Biochemist: The target is a DUF721 domain-containing protein, or possibly one domain of it: MENMRDLLRHNLRQSLRALSPADRLASAWPIACGRVLAERGEIVGLEEGTLTVQVADQTWLQQFNATRSILQHDLQKIAGVPITAIHFERKR

The starting minibinder has 82 residues: SPAALALANLRSGFQNYLGQTQNVINAIKRYIARKKRELKGAGGGDRERAKAQIAEQKRRLKDIQDIFELLKKSAAKRIAAA

Predicted structure:
């Protein structure tokens, strides 16, 4: 609870509400992922609750899949956007 | 024009969001400075505990500053795409 993600989420909640859902998700991505993972993946869409994320490297794809449930939870909480699933796919 | 107003509102929204992030960073910096001043009178185990607390806050500050740079890049990208 005292980690960096919770500190930012609590302090930035009102400022995020001023952004569109897509902009909220773009803003939440680095906070949820942290520095290392945030630069290895990109949100490319949200459709019917399913968030699609493109990842350029097979090794990082495995890392993202291992953290899927935590990422889904944190992104939804930070962005205030319903997410029922995350689909990770390799960027061509 | 309506397009110019929409872009200005988008810029303002991101500027407010980034400004609040900077305020969090500044608050942590002020906390560290205050703890360093309090350390001057500490000794023994209390001094070592205070040093550990300062080191932890400096680590958290570094992490938030790294995230802040990514947030600035993301905001610039979203504004440019508008």

Where does it sit?

Structural biologist: Its two helices lie against a mostly helical site, where the target's nonpolar M4, L7, L12, L16, L19 and P30 are accompanied by charged D23, R35 and E42. Every structure and binding outcome here is computed from a modelled interface, not measured.

Biochemist: The binder's F14 rests against target L19 and D23. What does F14N do to complex formation?

Structural biologist: It is predicted to be disfavoured, so the starting design remains the current lead. No reliable pose emerges; small, polar asparagine probably cannot cover L19 as the ring does.

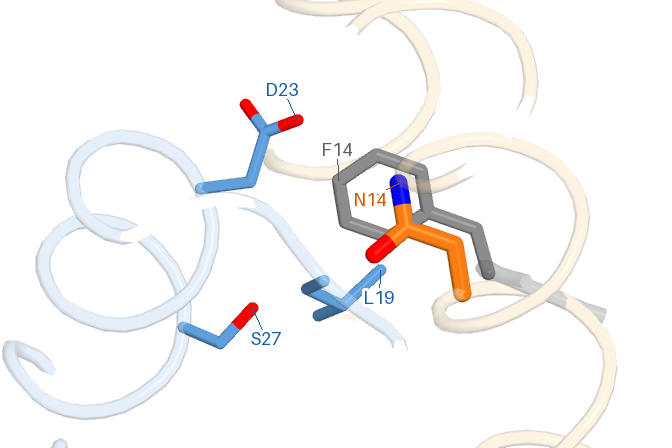
F14N laid onto the earlier pose, with the old side chain gray, the new one orange, and target L19, D23 and S27 blue. The close-ups each come from a single predicted structure, whose polar contacts are dashed; the text goes by what most predictions agree on, which may be fewer bonds.

Biochemist: Binder Y17 contacts target L12, S15, L16 and S27, and hydrogen-bonds to the S27 backbone. Does Y17F leave affinity intact?

Structural biologist: Predicted affinity actually rises sharply, making this the current lead. Phenylalanine keeps those neighbours without the hydrogen bond, suggesting that burying the hydroxyl costs more than its bond repays.

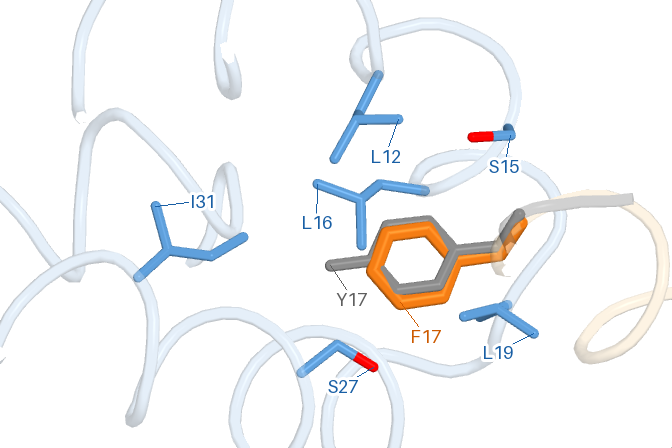
Y17F among target L12, S15, L16 and S27.

Biochemist: Binder L70 touches target P30, R35 and E39, while binder R78 lies against target A22 and A26 and pairs with D23. Does L70I with R78K gain or lose affinity?

Structural biologist: It loses predicted affinity and is set aside. I70 gives up E39, K78 keeps only the salt bridge, and binder K77 loses its bridge to target E42. Reduced packing may be responsible, though neither mutation is isolated.

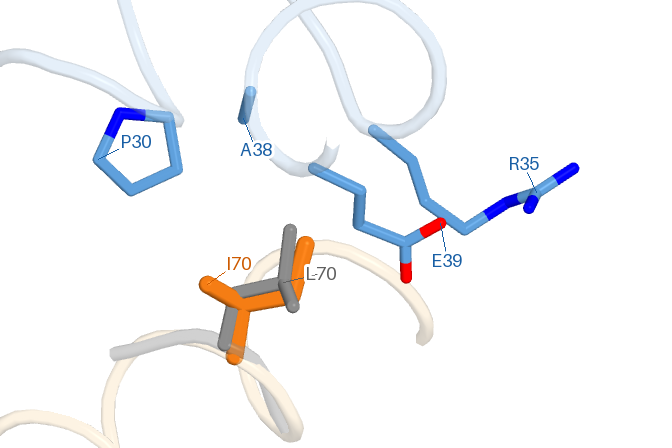
L70I beside target P30, R35 and E39.

Biochemist: Is L70N, replacing that same leucine over target P30, a better binder than the current lead?

Structural biologist: No, it is predicted to be far poorer, with no dependable pose. Asparagine probably suits the proline ring and the nonpolar stem of target R35 badly.

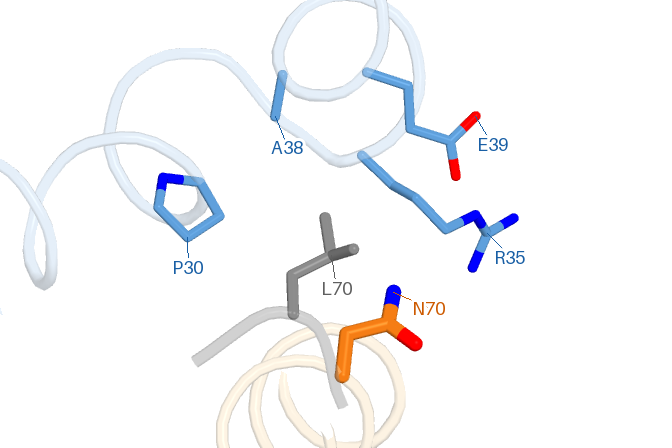
L70N near target P30, R35 and E39.

Biochemist: Binder K77 forms that salt bridge with target E42. Does K77R improve binding, or is it a liability?

Structural biologist: Neither; it is predicted to be neutral, and the lead stands. Arginine finds no lasting contact, so the bridge seems to contribute little.

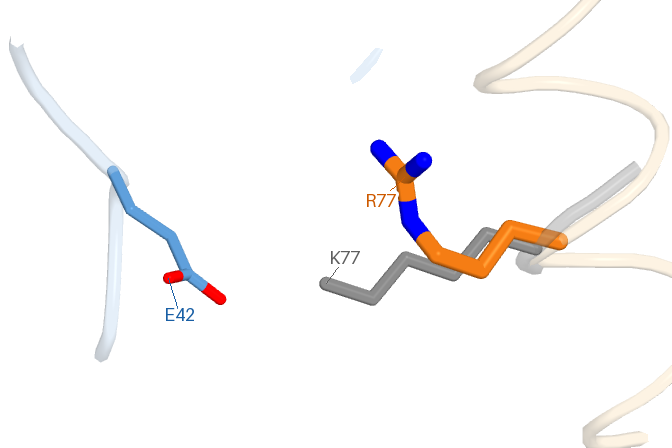
K77R with target E42.

Biochemist: Binder I67 nestles among target M4, L8, P30 and I31. How does I67E affect complex formation?

Structural biologist: It is predicted to be strongly disfavoured. There is no trustworthy pose, but burying a carboxylate among nonpolar residues is likely to be costly.

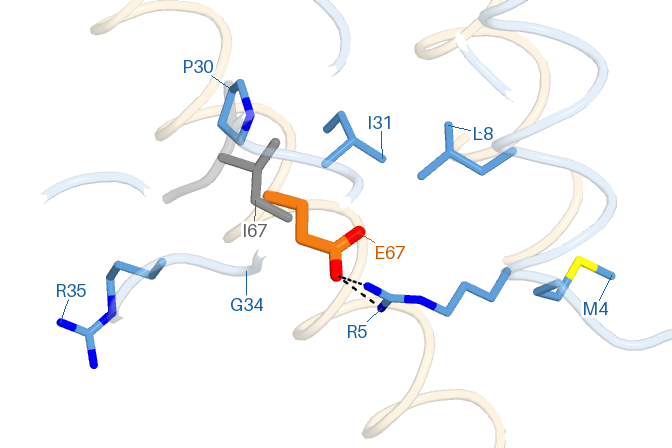
I67E among target M4, L8, P30 and I31.

Biochemist: The next design combines I67L, in that same patch, with L10I, where the leucine grazes target D23. Is affinity intact?

Structural biologist: No, predicted affinity drops steeply, and the binder's placement is uncertain. The patch may require isoleucine's shape, or a beta-branched residue at 10 may strain the first helix; this pair cannot distinguish them.

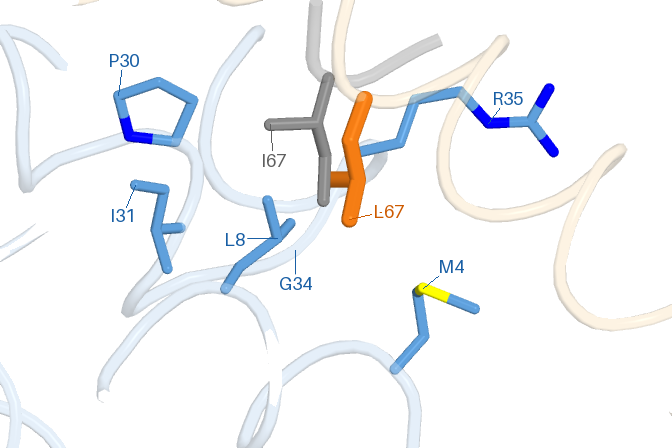
I67L facing target M4, L8, P30 and I31.

Biochemist: Binder F17 meets target L12, S15, L16 and S27, and binder R60 hydrogen-bonds to the target's E2 backbone. Does F17I with R60Q gain or lose affinity?

Structural biologist: It gains predicted affinity, and both mutations enter the current lead. I17 trades S27 for target L19, while Q60 contacts target M1 and M4 and hydrogen-bonds to the M4 backbone. Binder T21 now reaches target L8, binder Q57 meets M4, and binder D63 forms a salt bridge with target R5, although binder R78 leaves target A22. The helices may seat better, but neither mutation can take sole credit.

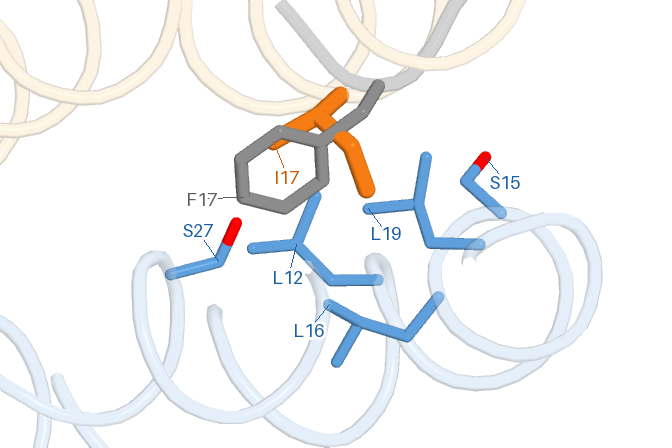
F17I among target L12, S15, L16, L19 and S27.

Biochemist: Binder E56 only brushes target M1. Is the E56D design a better binder?

Structural biologist: No, it is predicted to be on par, so the lead stays. D56 has no stable contact and binder Q60 loses M1, suggesting those contacts matter little.

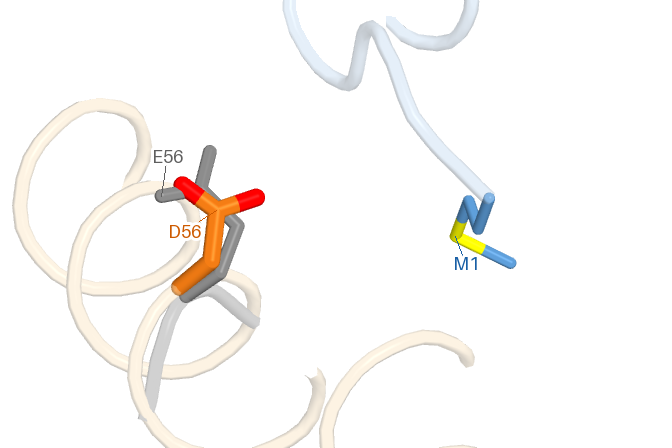
E56D near target M1.

Biochemist: Binder Q20 skims target N11, L12 and S15, and binder Q60 holds target M1 and M4. Is Q20M with Q60K an improvement or a liability?

Structural biologist: A severe predicted liability, with no reliable pose. Lysine might disrupt the backbone hydrogen bond or repel target R5, but methionine could also be responsible.

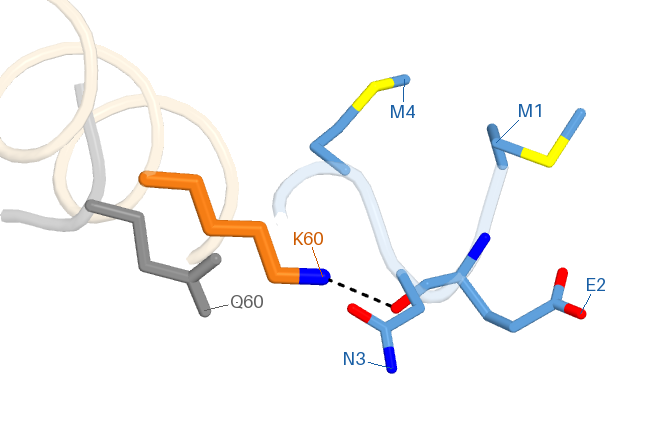
Q60K beside target M1, E2, N3 and M4.

Biochemist: Binder G13 scarcely reaches target L19. What happens to complex formation with G13I plus E56D, the mutation near target M1?

Structural biologist: It is predicted to be unaffected, and neither is kept. I13 contacts target A18 and L19, while D56 stays unengaged. Binder N16 gains a hydrogen bond to target S15, and binder L71 meets target I31. The contacts don't explain why no benefit follows.

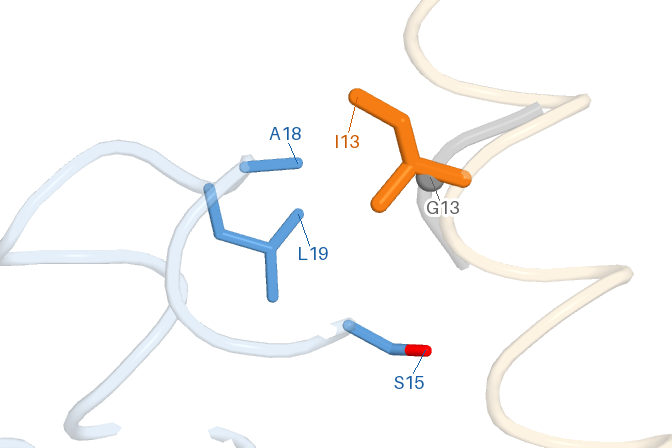
G13I beside target S15, A18 and L19.

Biochemist: Binder D66 forms a salt bridge with target R35; binder R78 forms one with target D23 and touches A26. Does D66L with R78Q leave affinity intact?

Structural biologist: No, computed affinity falls greatly, and no convincing pose remains. Removing both charge pairs is the likely cause, though their separate contributions are unknown.

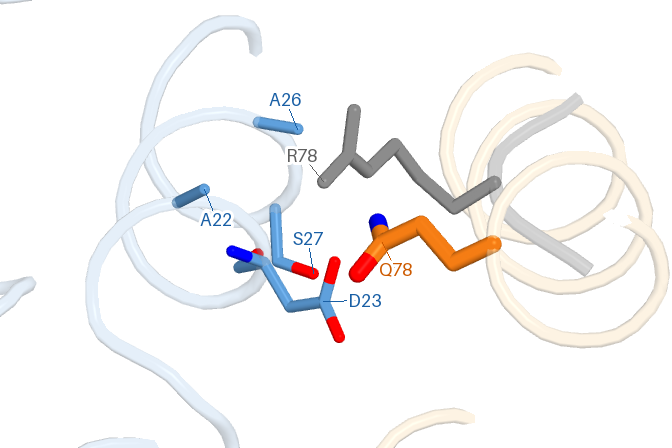
R78Q near target A22, D23 and A26.

Biochemist: Binder I28 lies against target M4 and L7, and binder I64 against target M4, R5 and L8. Does I28Y with I64V gain or lose affinity?

Structural biologist: Neither, by prediction, so the lead is unchanged. Y28 adds target M1, while V64 retains only M4. Binder I67 picks up M4 and L8, but binder T21, Q57 and Q60 lose L8, M4 and M1 respectively. Gains and losses plausibly cancel.

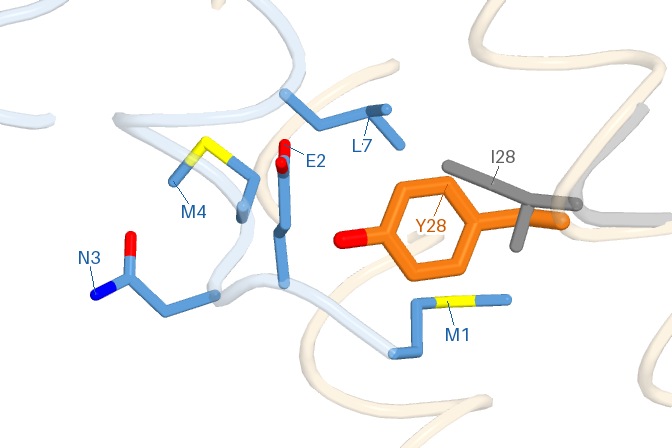
I28Y beside target M1, M4 and L7.

Biochemist: Does G13I alone, replacing the glycine at the edge of target L19, make a better binder?

Structural biologist: No, it is modelled as level with the lead, and glycine stays. I13 again covers target A18 and L19, and binder N16 bonds to target S15. Binder R78 adds packing against target D23, while binder Q60 loses target M1. There seems to be room for bulk here, but little reward.

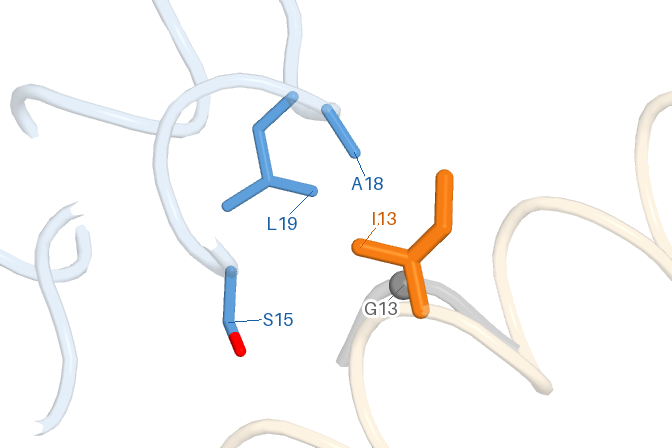
G13I with target S15, A18 and L19.

Biochemist: Binder A27 has no consistent partner on the target. Does A27K help binding or hurt it?

Structural biologist: It is predicted to be neutral and isn't retained. Lysine finds no partner either, and probably remains in solvent.

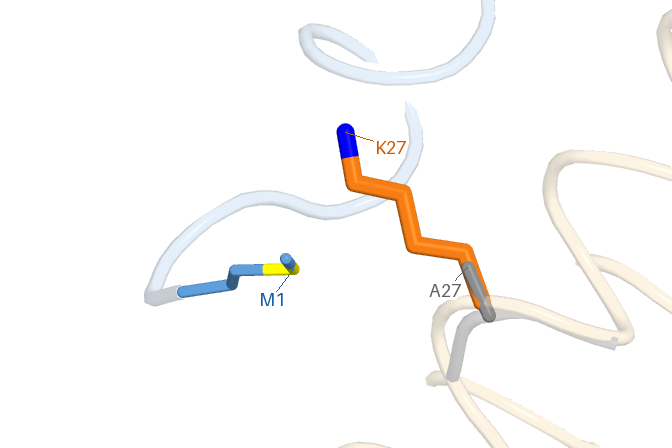
A27K shown with target M1.

Biochemist: Binder Q57 leans on target M4. What does Q57A do to complex formation?

Structural biologist: The prediction is essentially unchanged, so Q57 stays. Alanine just grazes target M1. Binder Q20 and Y31 gain target L12 and M1 respectively, and binder Q60 bonds to the target's E2 backbone, while binder V24 and I64 lose target N11 and L8. Small adjustments may compensate for the missing glutamine.

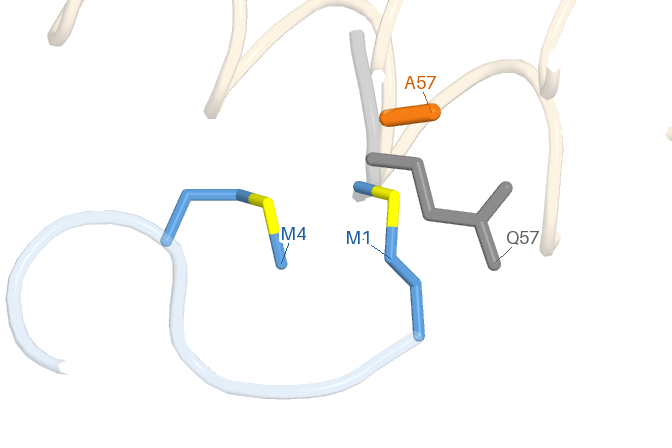
Q57A near target M1 and M4.

Biochemist: Binder D66 pairs with target R35, and binder I67 now sits against target R5, P30 and I31. Does affinity survive D66Y with I67Q?

Structural biologist: No, it is predicted to drop sharply, without a credible pose. Losing a salt bridge and making a packing residue polar could both contribute.

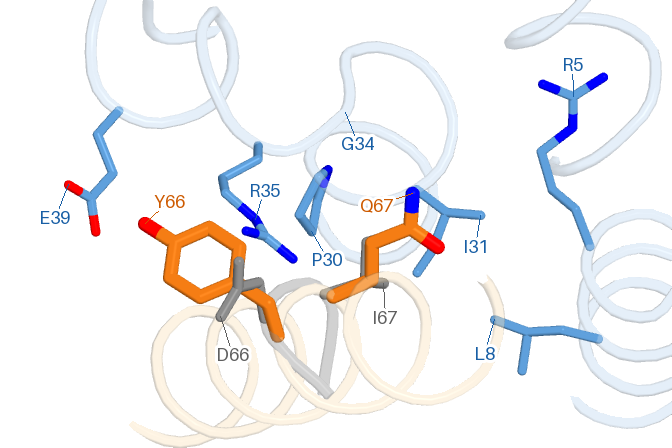
I67Q and D66Y among target R5, P30, I31 and R35.

Biochemist: Which design is best overall?

Structural biologist: The one carrying Y17I, by way of phenylalanine, and R60Q. It is predicted to bind far better than the start, with a confidently modelled interface: SPAALALANLRSGFQNILGQTQNVINAIKRYIARKKRELKGAGGGDRERAKAQIAEQKRQLKDIQDIFELLKKSAAKRIAAA

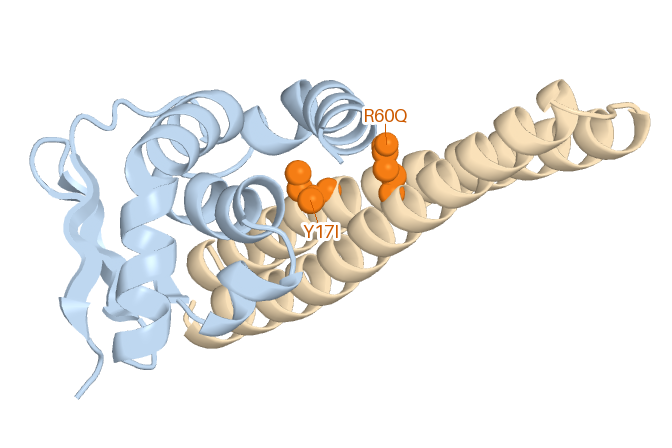
The final complex, with the target pale blue, the binder pale orange, and side chains differing from the start as orange spheres.

Biochemist: So what does this target want from a binder?

Structural biologist: The predictions favour a nonpolar face spanning both binder helices: phenylalanine at 14 over target L19, isoleucine or phenylalanine at 17 against target L12 and L16, and isoleucine at 67 and leucine at 70 around target P30. Alongside binder I17, they favour glutamine at 60, bonding to the target's M4 backbone. They also favour keeping binder D66 and R78 opposite target R35 and D23, although that evidence comes from paired mutations.

Binder positions 13, 27, 56, 57 and 77 tolerate the substitutions tried, as do 28 and 64 together. The predictions argue against tyrosine at 17, polar or charged replacements at 14, 67 and 70, and removing the charges at 66 and 78 together. Even leucine and isoleucine swaps deserve caution, since both designs containing them are predicted to bind more weakly.